The surface that this nanobody covered on its target, a response regulator from Microvirga, consisted of an exposed β-strand and the helices on either side. One helix offered an arginine and several uncharged side chains, while the other carried a cluster of acidic residues beside a leucine.

Target sequence: MARQPLVLLVPRDRLTGILTSNGLLGYGYDVLVAASVEDAFDLLRTKPRISVLVINVEIENGSESLALAKTARRDDPKIKVIYTCAIPNRLPEREKVSDAPCLRTPYHPHQLVGVIGQISNRYVPNEYELDAV

Starting nanobody: EVQLVESGGGLVQPGGSLRLSCAASGFTISDYIMGWFRQAPGQEREFVAWIVPSLGYTYYSDSAKGRFTISRDNAKNTVYLQMNSLKPEDTGVYFCAKDHAYIVSFRNPDSWGQGTQVTVSS

Predicted structure:
Amino acid sequence: MARQPLVLLVPRDRLTGILTSNGLLGYGYDVLVAASVEDAFDLLRTKPRISVLVINVEIENGSESLALAKTARRDDPKIKVIYTCAIPNRLPEREKVSDAPCLRTPYHPHQLVGVIGQISNRYVPNEYELDAV
Amino acid sequence: EVQLVESGGGLVQPGGSLRLSCAASGFTISDYIMGWFRQAPGQEREFVAWIVPSLGYTYYSDSAKGRFTISRDNAKNTVYLQMNSLKPEDTGVYFCAKDHAYIVSFRNPDSWGQGTQVTVSS
């Protein structure tokens, strides 16, 4: 059986982390939830096999989250990045790494699965529409 | 009651090997992230290795990569750390650690054992 991509999730809060990870597991992804942005930095340094970084930009003032994404892409140009936030329009494109959509919170895990598929050039399941912001 | 009991520490010469064991009780290790931290005198505890539930992915600090191997035996509810090519800078107290399934903290895991001393000296 083919190995599913490993997702690193850096959520705004613990409950969102639990709910999102449980949903992703139900869709067949392996998931790690970082307890903080600092722990996410440590995971990225120690696990080159993380395929997808999902990171909330409202953690504190957002600067560490943006720095994490930049570091992740610098260290692995193939890593897929998805930002999450309540107001995607307030995150300027110039502050994002390239090819990194922003998913509006709150979201259902199937929306996140759809976005992962879209940015990986994989077939996206047709049951739901992705948030177009 | 959650308990983590480390064993297998001791004195070894540089270049030697030790195998640490962590016997867990009060929970099933395969449901949690399990790992090892160490603390040298006068230093903060530092991450050594994690093994995650499910597929058993492993993570190592830069100083442990290539020399140390974390593993588990779910039937014995025990986690191991095989340490090879030991160096004086590996000296310290080694702690078994447990964290919430899927939530990883390299700073403040959920629970610790009492620790076992490893001394690497000629």

All structures were predicted, and every statement about binding was computed from them rather than measured. Numbering runs sequentially along each chain and follows no antibody scheme.

In the starting design, the binder's CDR3 lay along the target strand, with backbone hydrogen bonds from Y102 to target V33 and from V104 to target V33 and A35. Binder H100 and I103 met target R14 on one side, and S105, F106 and R107 faced the acidic helix on the other. CDR2 rested against target L6, D30, L32, L43 and K47. Each mutant carried two replacements and was compared with its parent, the best design up to that point.

The first mutant combined P53G with H100E and was expected to be a much weaker binder. In the parent, H100 had hydrogen-bonded to target R14 and rested against it, whereas P53 had no consistent partner. The mutant could not be placed reliably on the target, so there were no new contacts to interpret.

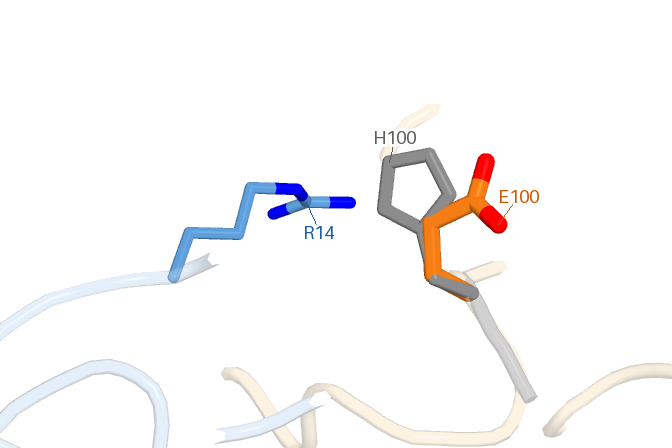
H100E near target R14, overlaid on the parent's pose, with the old side chain gray, the new one orange and the target blue. Each close-up shows one of several predicted models, with close polar atoms joined by dashes; only those that persist from model to model count as bonds in the text.

Pairing H100E with Y102W sharply decreased predicted affinity. Binder Y102 had leaned on target L25 while its backbone paired with the strand. A bulkier indole might have fitted poorly there, but the binding mode was uncertain and position 100 had changed too.

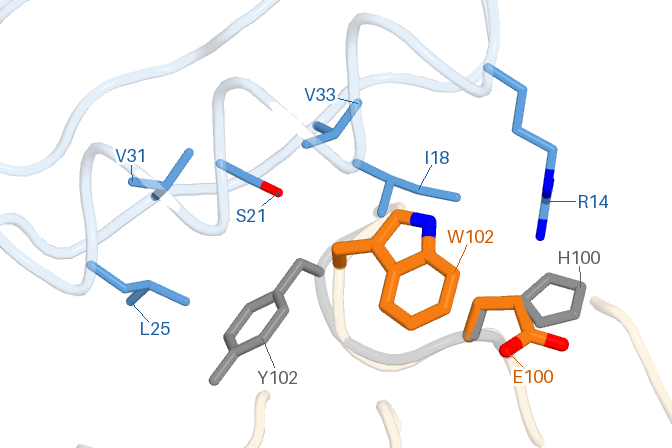
Y102W and H100E on the parent's pose, with target R14, I18, L25 and V33.

Y102K with S105K was predicted to be severely damaging. The tyrosine had covered target L25, and the serine had hydrogen-bonded to target D39. No dependable complex emerged, perhaps because one lysine put a charge against a leucine and the other needed more room than serine.

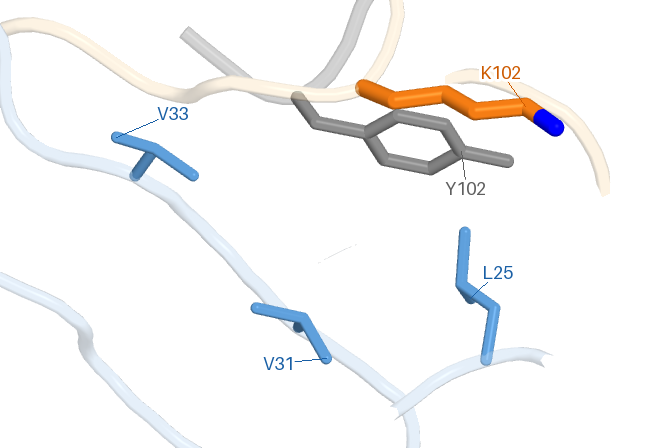
Y102K on the parent's pose, beside target L25, V31 and V33.

The mutant carrying Y102N and V104T was expected to be a weaker binder. Both positions had paired with the target strand, their side chains touching target L25 and L43 respectively. More polar residues plausibly suited those leucines less well, although the mutant's placement was too doubtful to confirm this.

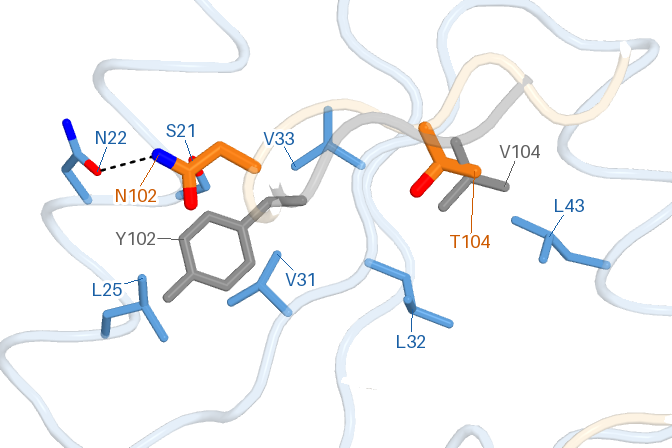
V104T and Y102N among target L25, L32, V33 and L43.

With Y102V and I103H, predicted affinity decreased steeply. Binder I103 had lain across target R14, V33 and A35, and Y102 had reached target L25. Valine shortened one side chain and histidine made the other more polar, either of which could have loosened the packing, but no trustworthy arrangement was found.

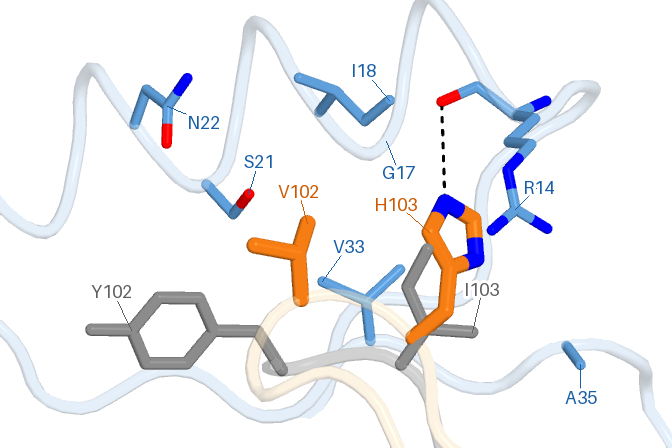
Y102V and I103H with target R14, S21, V33 and A35.

I33S and H100E, still on the starting design, were predicted to be highly advantageous, and this mutant became the parent. Binder position 33, in CDR1, had no lasting target contact before or after. Position 100 left target R14 to rest on I18, and binder D99 formed a salt bridge with R14. Binder R107 also gained a hydrogen bond to the backbone of target E38, while framework D62 lost its salt bridge to target R45.

The new charge pair may have helped, though the acid that met the arginine was the neighbouring aspartate and not the added glutamate. H100E had already appeared in two poor mutants, so it could not take the credit alone.

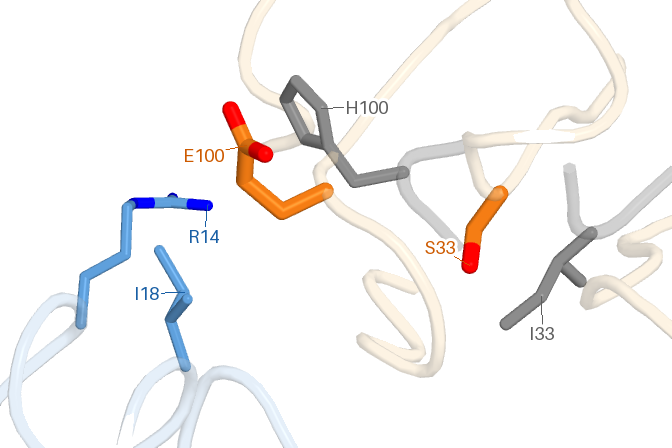
H100E and I33S, shown with target R14 and I18.

On this new parent, V52W with R107G greatly decreased predicted affinity. Binder V52 had sat against target L32, and R107 had formed salt bridges with target D39 and D42. Glycine could make no such bridges, and tryptophan may have crowded L32, though the mutant's orientation remained unresolved.

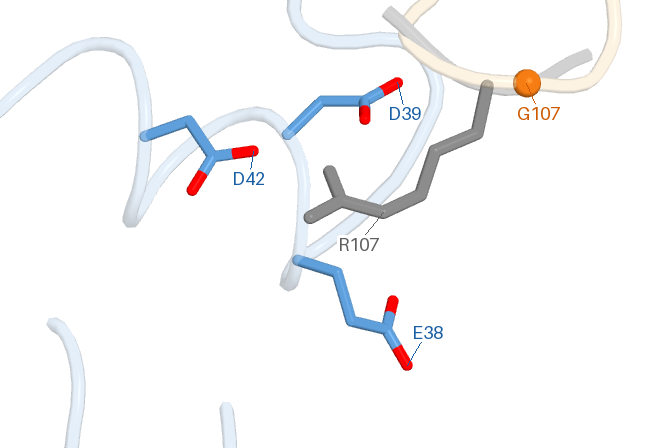
R107G on the parent's pose, facing target E38, D39 and D42.

E100D and V104A gave what was expected to be a far weaker binder. Both shortened a packed side chain: E100 had touched target I18, and V104 had touched target L32 and L43. Alanine can still make backbone hydrogen bonds, so lost packing was a reasonable guess in the absence of a reliable model.

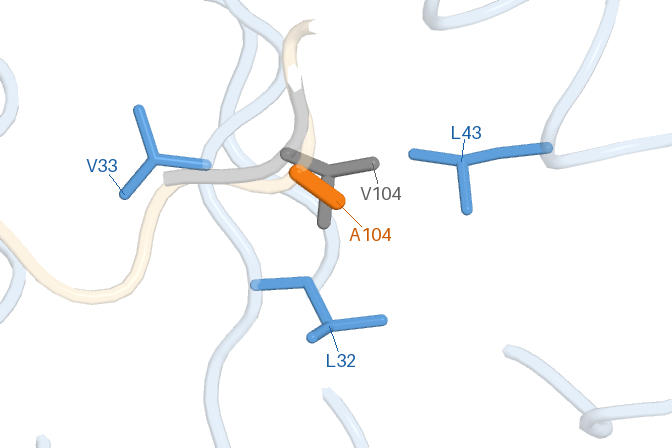
V104A on the parent's pose, with target L32, V33 and L43.

The combination of I103L and R107Y was predicted to be very damaging. Leucine changed the branching of the side chain that had met target R14, V33 and A35, and tyrosine removed the charge facing the acidic helix. The latter was the larger chemical change, but the two effects were not separated and the complex was poorly defined.

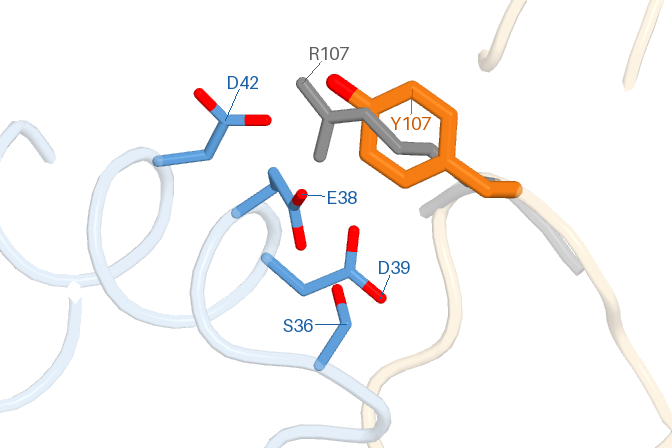
R107Y on the parent's pose, near target S36, E38, D39 and D42.

With P53G and I103Y, predicted affinity increased, and both replacements were carried forward. Binder Y103 kept the contacts with target R14, V33 and A35, reached G17 and hydrogen-bonded to the backbone of R14. A glycine in a helix leaves space on its surface, which the ring plausibly filled. Binder G53, like the proline, had no regular target contact, and R107 lost its hydrogen bond to the backbone of target E38. The contacts pointed toward the tyrosine, although an effect of glycine on CDR2 could not be excluded.

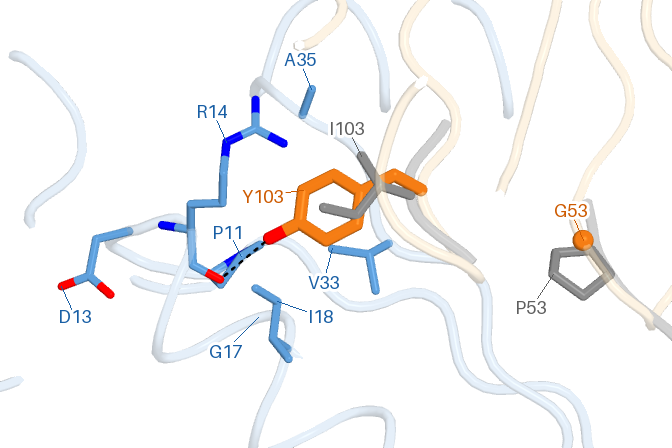
I103Y and P53G with target R14, G17, V33 and A35.

Y57P with Y102R was expected to make a much weaker binder than this parent. Binder Y57 had covered target L6 and L32, and Y102 had covered target S21 and L25. Proline may have distorted CDR2, and arginine may have suited the uncharged patch poorly. The prediction settled on no clear binding mode.

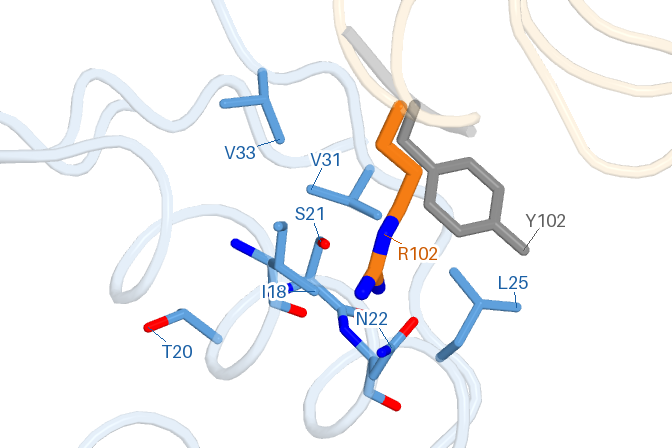
Y102R on the parent's pose, among target I18, S21, N22 and L25.

For Y57I and R107Y together, predicted affinity decreased markedly. In this parent, R107 had formed salt bridges with target E38, D39 and D42, which a neutral ring could not reproduce. Isoleucine might also have covered target L6 and L32 less fully than Y57, but the mutant's own contacts were uncertain.

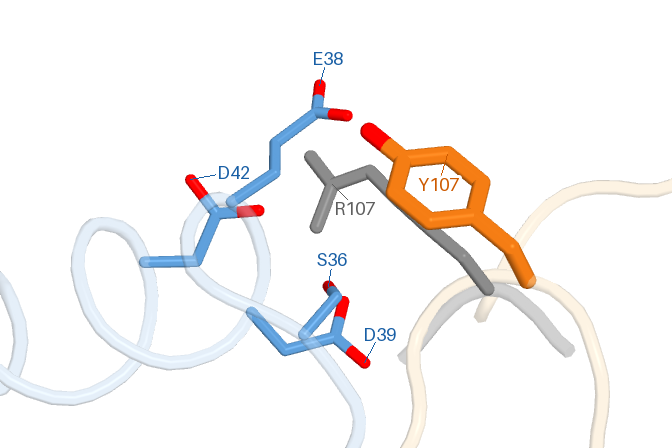
R107Y overlaid on the parent's pose, opposite target E38, D39 and D42.

Y103I and R107T were jointly predicted to be heavily damaging. The first removed the hydroxyl that could reach the backbone of target R14, and the second left a short, neutral side chain opposite the acidic helix. Both sides of the CDR3 interface probably suffered, though no secure placement was available to show it.

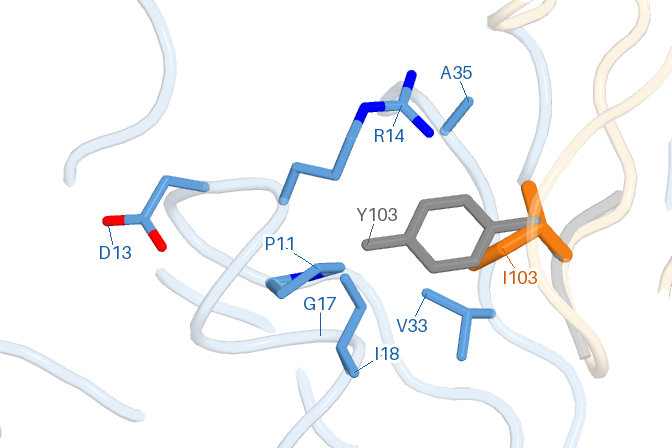
Y103I on the parent's pose, with target R14, G17, V33 and A35.

When Y103I was paired with E100K, predicted affinity decreased. Binder K100 still lay on target I18 despite the reversed charge. I103 kept target R14, V33 and A35 but lost G17 and the hydrogen bond to the R14 backbone. New links from binder Y57 to target D30 and from binder D62 to target R45 did not compensate. The loss was smaller than when Y103I came with R107T, which suggested that the arginine mattered.

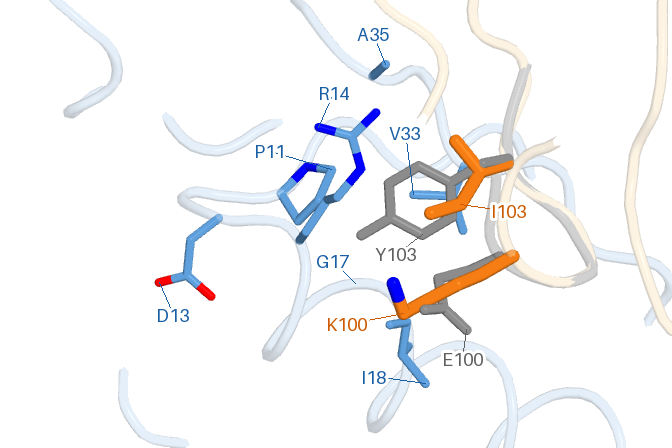
Y103I and E100K beside target R14, G17, I18 and V33.

The S105N and F106K mutant was expected to be a far weaker binder. N105 settled against target A35, which serine had only grazed. K106 kept the backbone hydrogen bond to target D39 and added a salt bridge to D42, but lost phenylalanine's contact with L43. Binder Y103, V104 and R107 also lost packing against target A35, L32 and E38 respectively. An extra charge pair apparently could not repay looser packing along the loop.

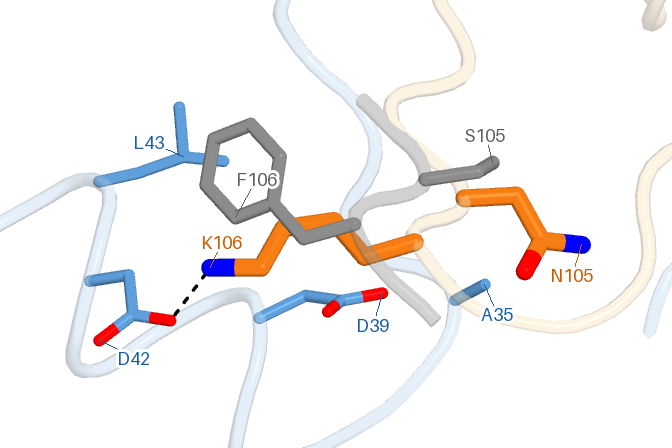
F106K and S105N with target A35, D39, D42 and L43.

Combining Y59W with Y103K greatly decreased predicted affinity. Binder Y59, in CDR2, had rested on target L43 and T46, while Y103 had spanned target R14, G17, V33 and A35. Lysine would have brought a positive charge next to the target arginine, and tryptophan may have been too large for its site. Both explanations remained tentative, because the mutant had no well-defined position on the target.

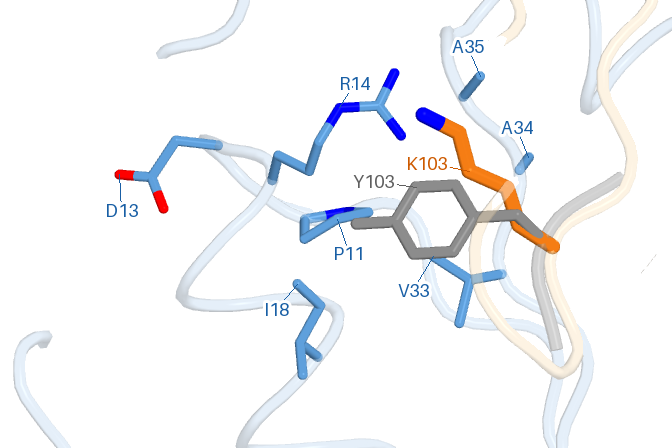
Y103K on the parent's pose, with target R14, I18, V33 and A35.

E100L with Y102L was predicted to be tolerated, with essentially no change, and the parent was retained. Binder L100 touched target R14 as well as I18, while L102 preserved the contacts with target S21 and L25 and the backbone pairing with V33. Elsewhere, binder Y57 traded target L32 for P48 and a hydrogen bond to D30, and Y103 lost its packing against target R14. In this pairing, at least, position 102 did not need a ring.

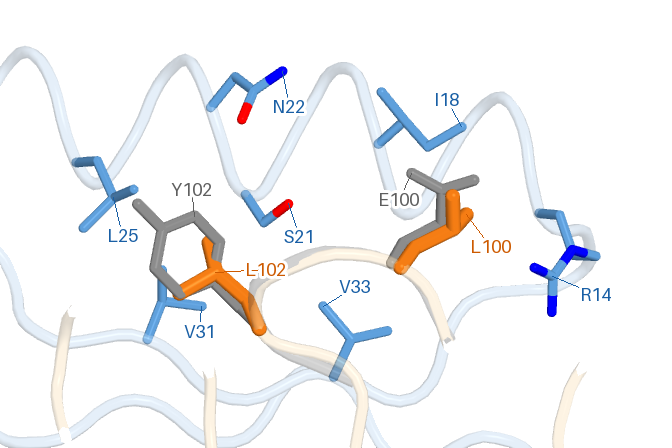
Y102L and E100L with target R14, I18, S21, L25 and V33.

The best design of the series carried I33S, P53G, H100E and I103Y. It was expected to be a much stronger binder than the starting nanobody, and its interface was predicted with confidence.

Final nanobody: EVQLVESGGGLVQPGGSLRLSCAASGFTISDYSMGWFRQAPGQEREFVAWIVGSLGYTYYSDSAKGRFTISRDNAKNTVYLQMNSLKPEDTGVYFCAKDEAYYVSFRNPDSWGQGTQVTVSS

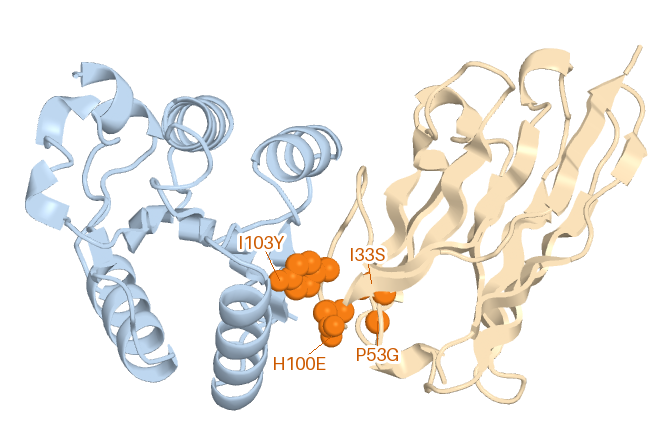
The whole final complex, with the target pale blue, the binder pale orange and the side chains that differ from the start as orange spheres.

Against this target, the predictions favored a CDR3 that paired with the exposed strand through the backbones of positions 102 and 104 and covered the helices on both sides. Binder position 102 did best with tyrosine or leucine against target L25, and position 104 with valine against target L32 and L43. At position 103 the preferred residue was tyrosine, which reached target G17 and the backbone of R14, while binder D99 paired with that arginine's charge. Position 100 seemed less demanding, since glutamate and leucine served in comparable designs. On the acidic side, the models favored phenylalanine at 106 over target L43 and arginine at 107 opposite target E38, D39 and D42. In CDR2, V52, Y57 and Y59 completed the cover over the target's leucines.

The predictions disfavored mutants with charged, small or very bulky residues at 102, lysine or histidine at 103, a smaller or more polar residue at 104, lysine at 106, or a neutral residue at 107. Because replacements always came in pairs, these preferences were inferences from the series as a whole. Taken together, they favored keeping the strand pairing and its hydrophobic packing intact, with complementary charges at either edge.